# Editing an antibody Fv against a DUF4248 domain-containing protein

Target, the DUF4248 domain-containing protein from Parabacteroides johnsonii (residues unprefixed): MQEATFRIRPYSKRELASLYFPETPTIDSTVSNLRLWIKRNGEVSEKLRETGYRTHSKIFTLRQVRILVEIFGEP

Starting Fv (heavy chain H:, light chain L:, each numbered sequentially): VH: EVQLVESGGGLVQPGGSLRLSCAASGFTIYNKYIHWVRQAPGKGLEWVAYIAQVIGSTSYADSVKGRFTISADTSKNTAYLQMNSLRAEDTAVYYCARESKKYIPEELVYILIGFAYWGQGTLVTVSS VL: DIQMTQSPSSLSASVGDRVTITCRASQSISNFLAWYQQKPGKAPKLLIYSASSLQSGVPSRFSGSRSGTDFTLTISSLQPEDFATYYCQQVRGLPWTFGQGTKVEIK

Predicted starting complex, target first:
Amino acid sequence: MQEATFRIRPYSKRELASLYFPETPTIDSTVSNLRLWIKRNGEVSEKLRETGYRTHSKIFTLRQVRILVEIFGEP
Amino acid sequence: EVQLVESGGGLVQPGGSLRLSCAASGFTIYNKYIHWVRQAPGKGLEWVAYIAQVIGSTSYADSVKGRFTISADTSKNTAYLQMNSLRAEDTAVYYCARESKKYIPEELVYILIGFAYWGQGTLVTVSS
Amino acid sequence: DIQMTQSPSSLSASVGDRVTITCRASQSISNFLAWYQQKPGKAPKLLIYSASSLQSGVPSRFSGSRSGTDFTLTISSLQPEDFATYYCQQVRGLPWTFGQGTKVEIK
Repeated sequence: MQEATFRIRPYSKRELASLYFPETPTIDSTVSNLRLWIKRNGEVSEKLRETGYRTHSKIFTLRQVRILVEIFGEP
Repeated sequence: EVQLVESGGGLVQPGGSLRLSCAASGFTIYNKYIHWVRQAPGKGLEWVAYIAQVIGSTSYADSVKGRFTISADTSKNTAYLQMNSLRAEDTAVYYCARESKKYIPEELVYILIGFAYWGQGTLVTVSS
Repeated sequence: DIQMTQSPSSLSASVGDRVTITCRASQSISNFLAWYQQKPGKAPKLLIYSASSLQSGVPSRFSGSRSGTDFTLTISSLQPEDFATYYCQQVRGLPWTFGQGTKVEIK
């Protein structure tokens, strides 16, 4: 469900995934969707890797959130 | 200059199908939310659907769920609304609109403005 | 779904009058409300966002306010070009529902 206000800050992967995929029925599926979209976008994957992002990371830092928003747009 | 241009409206019989197009210029639809909003003659506005192509996110109003499919083709910078099993109550002018947000750098926040950009609309008439 | 109840359905006023249009949300929507103006044969035009923020290029005679779940659009001094239908829209939760509209006619 799209939010009227979106703040750039650190997010848990679960929290941010549910903002991007509000219609997905389970949290595990929403995290999987976000992980898949990151993996499939070479620019996002590359920029996140440069910040120390790992696939099993539980938290996106503020810088990592900026990268996602720049490329995917704000949720 | 941001523009949205709808096309594909016309007369169709109940149970029929129609595909609407929303051609965008002045921006790329890849990472934007594109919506369809309809207005029956002499009536108010009704939200129909949105697509956010980059993340594969879509949503539909209950009144059209299962009958309408929204999609986009980034290479043509165009969104589509496939309307199947059309009914008389689907008769309306169909607008596409771009969701707009304002970024406030001092607060690191995006605020939803709403629909700042609309196309001119395309008329769909469902009648025997 | 969140219902938006808009009143009045229509009104007549003279140039220079203060005009007030009201929308009530069926549940809390915070300030996530927009106002649109629509003239015959045209797409809606955004006037107000976030309940009270004026969209760029919109004359300052337009203003919006909120009290709880009640929202108000005010035109401080009605002009001939303000003859139109006005809609509120909540953007708190899908589906993003609109009020039924208020037609403003010049006497």

Every structure and binding effect described here was predicted by computation, not measured.

## Round 1: Y to T at H:33, V to I at H:54, I to V at H:55, W to Y at L:96

Together, these edits in CDR-H1, CDR-H2 and CDR-L3 lowered predicted affinity, so the starting design remained the baseline. H:T33 lost the tyrosine's packing against P75. H:V55 kept Y20 but lost F21, F72 and a backbone hydrogen bond to W37, and H:Y30 lost its bond to N41. H:54 still touched F72, while neither residue at L:96 made steady contact. Thinner hydrophobic packing may have caused the drop, but no single edit could be blamed.

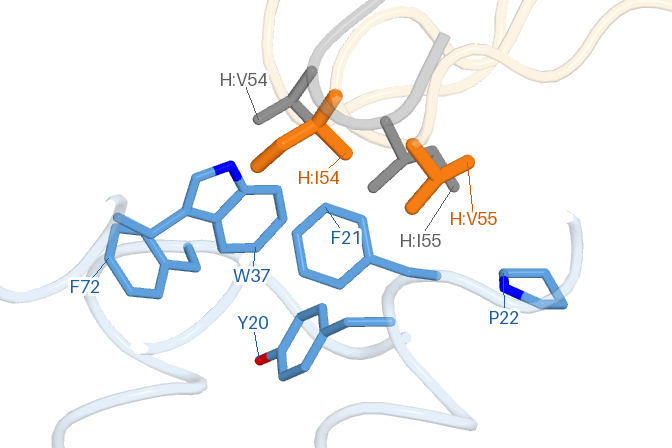
I to V at H:55 and V to I at H:54 near Y20, F21, W37 and F72, with the old binder laid onto the new pose (old side chains gray, new orange, target blue). The close-ups each come from a single predicted structure, whose polar contacts are dashed; the discussion ignores those that don't recur across predictions.

## Round 2: L to K at L:94

L to K at position 94, in CDR-L3, left predicted affinity about level and was not kept. The leucine had grazed E23. Despite its complementary charge, the lysine found no steady partner, and H:Y30 lost its bond to N41.

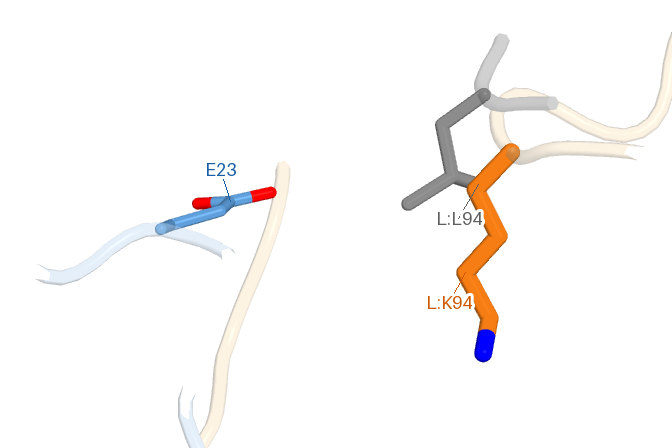
L to K at L:94 beside E23.

## Round 3: I to V at H:55

Alone, I to V at position 55 was predicted to be harmless, and the baseline stood. One carbon shorter, valine still lay against Y20 and F21 but gave up F72 and the W37 bond. This edit by itself therefore did not account for round 1.

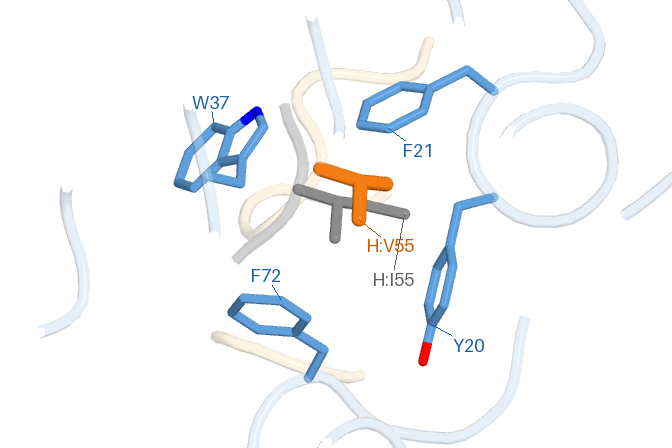
I to V at H:55 among Y20, F21, W37 and F72.

## Round 4: L to M at H:112

Predicted affinity rose with L to M at position 112, in CDR-H3, and the variant became the baseline. Leucine had made no steady contact, whereas methionine packed against T5, as H:K101 now did too. The flexible, unbranched side chain may have fitted the target's N-terminal strand more easily.

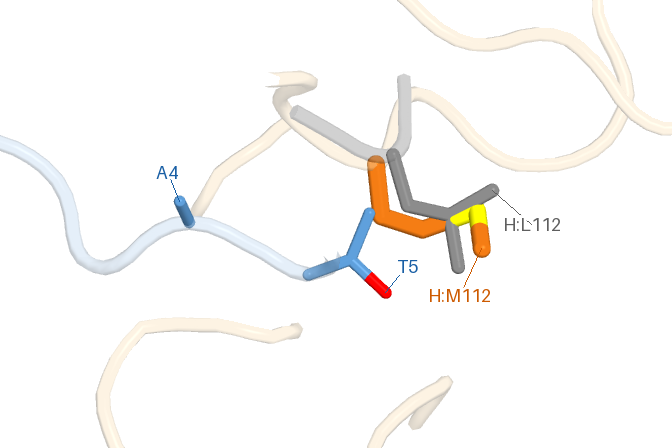
L to M at H:112 near A4 and T5.

## Round 5: A to K at H:52, I to V at H:55, K to N at H:101, F to W at L:32

This combination outperformed the baseline in silico, and all four edits were carried forward. In CDR-H2, where alanine had lacked a steady partner, H:K52 hydrogen-bonded to the backbone of F72 and E74 and packed against G73. Lysine's long chain and terminal amine suit exposed carbonyls. H:V55 retained the isoleucine's contacts this time.

In CDR-H3, H:N101 exchanged a salt bridge with E74 for a hydrogen bond, lost T5 and P75, and reached M1. In CDR-L1, L:W32 covered A4 and T5 instead of E3 and A4. Elsewhere, H:Y33 and H:Y50 gained bonds to Q2, while H:109 to H:111 shed some N-terminal contacts. H:K52 was a plausible contributor, but the gain belonged to the set.

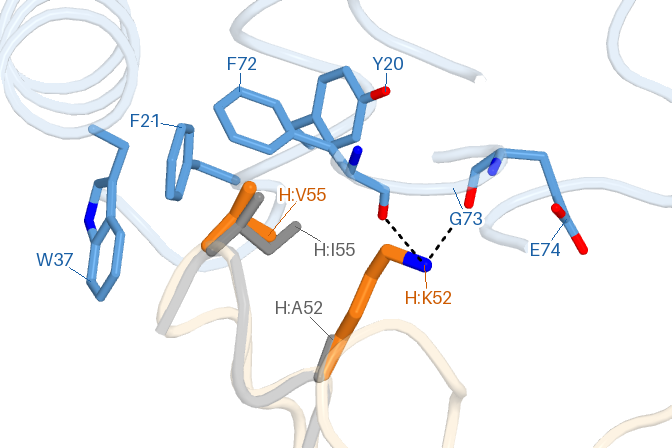
I to V at H:55 and A to K at H:52 with Y20, F21, W37, F72, G73 and E74.

## Round 6: V to A at H:54

V to A at position 54 made little difference in silico and was set aside. Alanine rested against F72 as valine had, suggesting that this CDR-H2 contact needed little bulk.

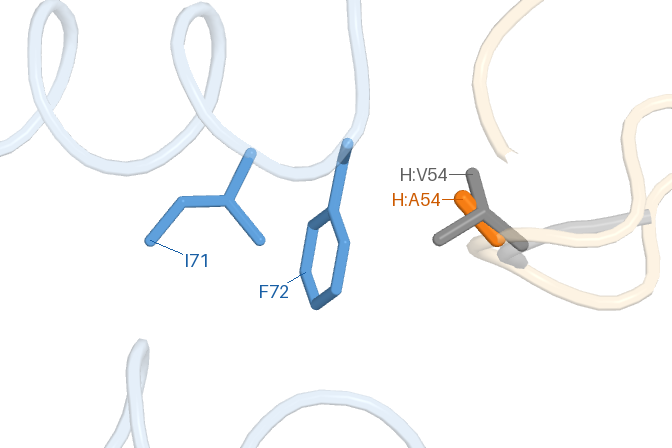
V to A at H:54 near I71 and F72.

## Round 7: L to K at L:94

On the current baseline, L to K at position 94 was predicted to be helpful, and it was kept. Leucine had only brushed Q2, but lysine formed a salt bridge with E23. Packing of H:Y33 against M1 and H:Y103 against I8 was lost. Since the same edit had been neutral in round 2, the intervening edits probably brought the two charges within reach.

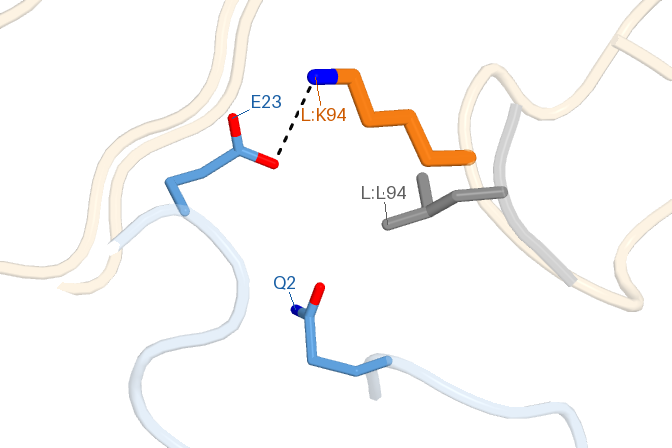
L to K at L:94 with Q2 and E23.

## Round 8: G to I at H:56

Predicted affinity hardly moved with G to I at position 56, in CDR-H2, and glycine stayed. Isoleucine turned a glancing contact with W37 into packing. H:V55 also packed there and H:K52 gained a bond to G73, but H:V55 left Y20 and H:Y30 left N41. Gains and losses may have cancelled.

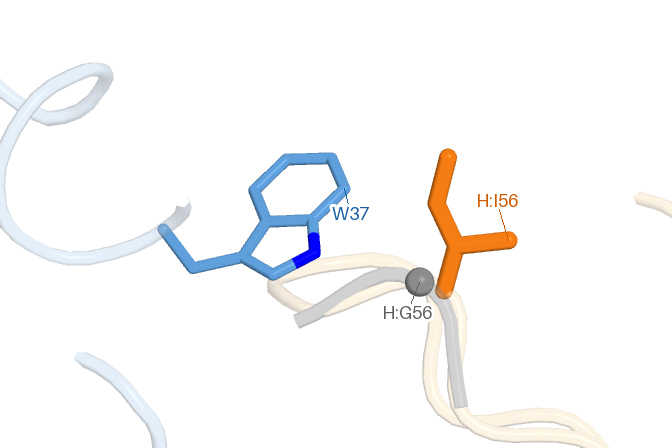
G to I at H:56 beside W37.

## Round 9: K to W at H:52

K to W at position 52 made the Fv far less likely to bind, by the model, and was discarded. Lysine had bonded to the backbone of F72 and E74, but the variant could not be placed reliably, so its contacts were unknown. A rigid, bulky indole probably could neither fit that site nor replace the amine's bonds.

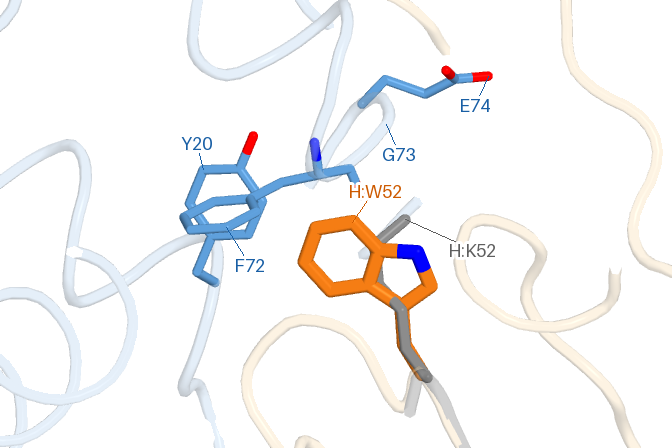
K to W at H:52, laid onto the earlier design's pose, near Y20, F72, G73 and E74.

## Round 10: Y to A at H:50, S to R at H:59, N to D at H:101, Y to R at H:103

These CDR-H2 and CDR-H3 edits underperformed badly in silico, and the baseline held. Previously H:Y50, H:S59 and H:N101 had hydrogen-bonded to Q2, E23 and E74 respectively, while H:Y103 had skimmed I8 and R66. No dependable pose emerged for the variant. Lost polar bonds, or repulsion between H:D101 and E74, were possible causes that could not be separated.

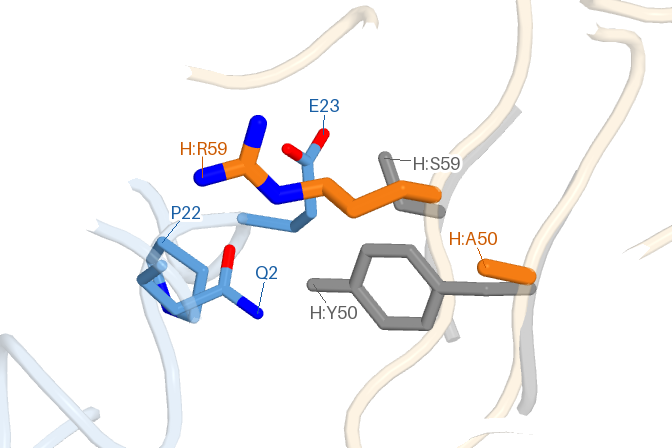
S to R at H:59 and Y to A at H:50, laid onto the earlier design's pose, near Q2, P22 and E23.

## Round 11: N to L at H:31, V to M at H:55, T to K at H:58, N to K at H:101

Predicted affinity fell sharply with these edits across the heavy-chain CDRs, and none was kept. H:L31 still touched F72 but lacked the amide that had bonded to the I71 backbone. H:M55 preserved valine's contacts, H:58 remained at the fringe of E23, and H:K101 regained its E74 salt bridge and P75 bond while losing M1. H:Y30 lost N41, and H:Y33 lost Q2 and P75. Loosening of CDR-H1 may have outweighed the gains, which included H:Y50 reaching E23 and H:Y103 reaching I8.

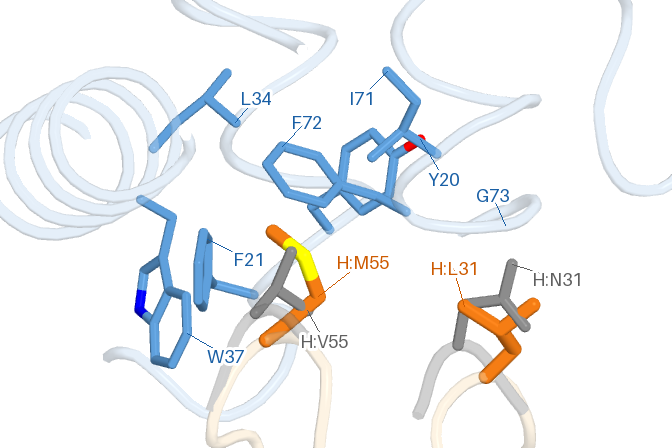
V to M at H:55 and N to L at H:31 with Y20, F21, W37, I71 and F72.

## Round 12: L to V at H:108

L to V at position 108, in CDR-H3, was predicted to be harmless but was not adopted. Valine added packing against I8 and kept the main-chain hydrogen bond to it, an interaction that either side chain could support.

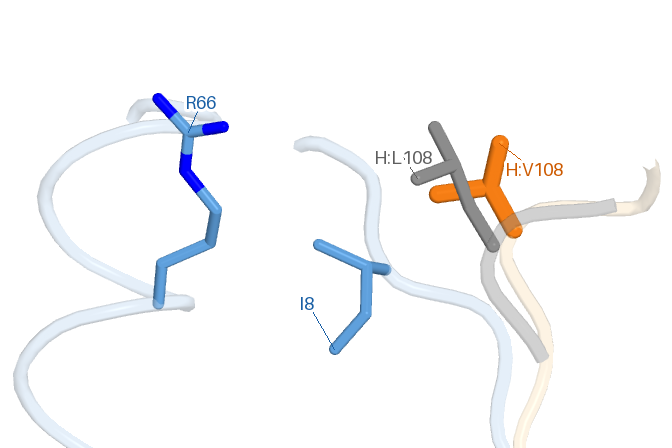
L to V at H:108 near I8 and R66.

## Round 13: E to D at H:99

By the model, binding was about as likely after E to D at position 99, so the baseline stayed. The shorter CDR-H3 acid still bonded to the M1 backbone. New packing by H:Y33 and L:W96 at the target's N-terminus may have offset the loss of F6 packing by H:Y110.

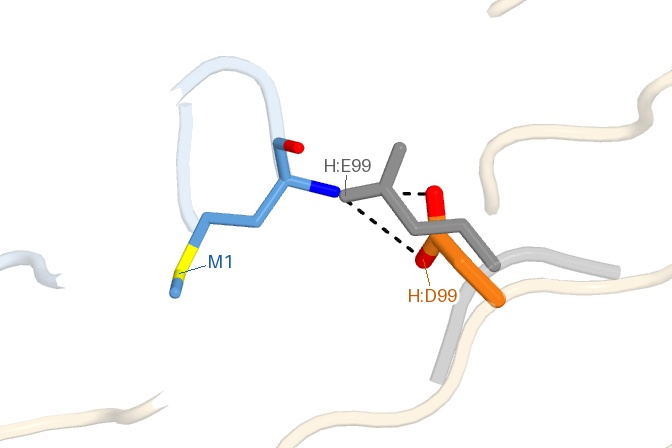
E to D at H:99 beside M1.

## Round 14: E to D at H:107

E to D at position 107 was neutral in silico and was dropped. Both acids at this CDR-H3 site only grazed R7, so there was apparently little to disturb.

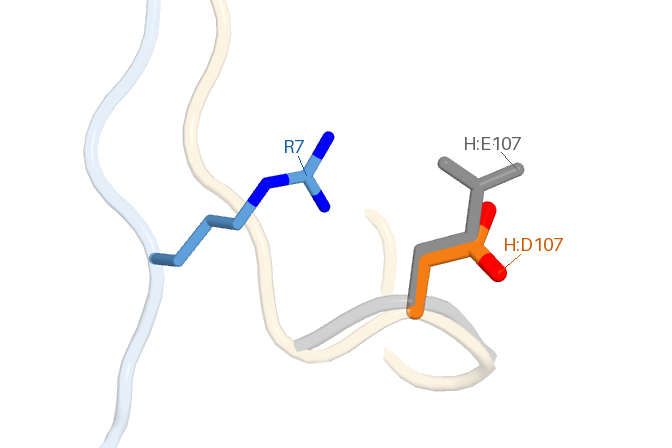
E to D at H:107 beside R7.

## Round 15: S to I at H:59

S to I at position 59, in CDR-H2, was predicted to be harmful, and serine remained. Isoleucine still packed against E23 but had no hydroxyl to bond with it. Bonds from H:Y50 to Q2, H:S57 to Y20 and H:E99 to M1 also disappeared, suggesting that the serine supported a wider polar network.

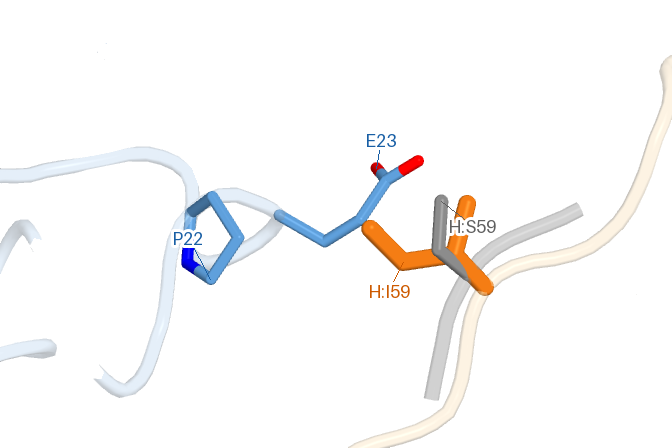
S to I at H:59 near P22 and E23.

## Round 16: V to I at H:54

With V to I at position 54, predicted affinity held steady, as did the baseline. The larger side chain reached I71 as well as F72, perhaps balanced by H:N31 losing F72 and H:Y30 losing N41.

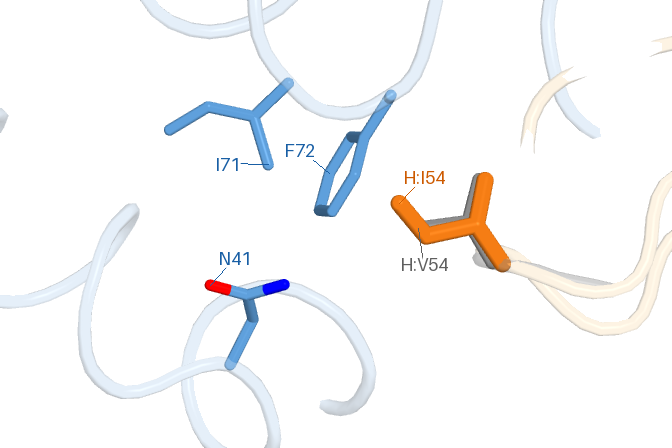
V to I at H:54 with N41, I71 and F72.

## Round 17: Y to F at H:33

Y to F at position 33, in CDR-H1, roughly matched the baseline in silico and was not retained. Removing the hydroxyl cost the Q2 bond, and H:S57 lost its bond to Y20, but the ring kept P75 and gained M1. The hydroxyl appeared dispensable.

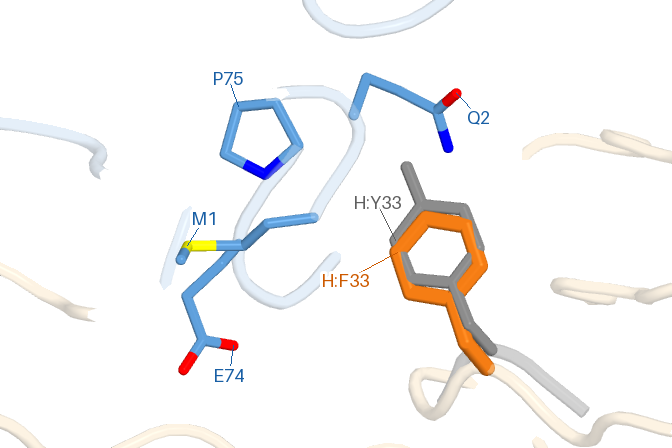
Y to F at H:33 among M1, Q2, E74 and P75.

## The final design and what the target wants

The round 7 baseline was the best overall and far outperformed the start in silico, with a confidently modelled interface. It carried H:K52, H:V55, H:N101, H:M112, L:W32 and L:K94.

Final Fv: VH: EVQLVESGGGLVQPGGSLRLSCAASGFTIYNKYIHWVRQAPGKGLEWVAYIKQVVGSTSYADSVKGRFTISADTSKNTAYLQMNSLRAEDTAVYYCARESNKYIPEELVYIMIGFAYWGQGTLVTVSS VL: DIQMTQSPSSLSASVGDRVTITCRASQSISNWLAWYQQKPGKAPKLLIYSASSLQSGVPSRFSGSRSGTDFTLTISSLQPEDFATYYCQQVRGKPWTFGQGTKVEIK

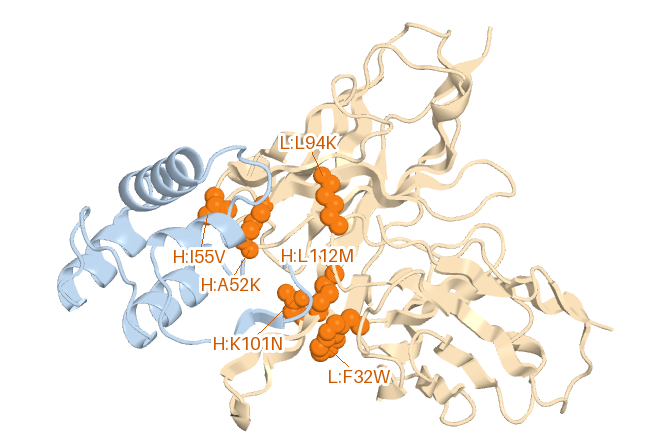
The final complex, target pale blue and binder pale orange, with side chains that differ from the start as orange spheres.

The predictions favored lysine at H:52 for the backbone of F72 and E74, and a small hydroxyl residue at H:59 for E23. Lysine at L:94 helped only when it also reached E23. Along the target's N-terminal stretch, they favored flexible methionine at H:112, beside main-chain pairing by H:108 and H:110 and broad aromatic packing by H:Y110. An aliphatic residue at H:55 covered Y20, F21 and F72. H:N101 and L:W32 belonged to a favorable set but were never tested alone.

Conservative edits at H:33, H:54, H:99, H:107 and H:108 changed little, and extra packing did not reliably raise predicted affinity. The predictions argued against a bulky aromatic at H:52, a branched hydrophobe at H:59, and replacing several of the final design's hydrogen-bonding side chains at once.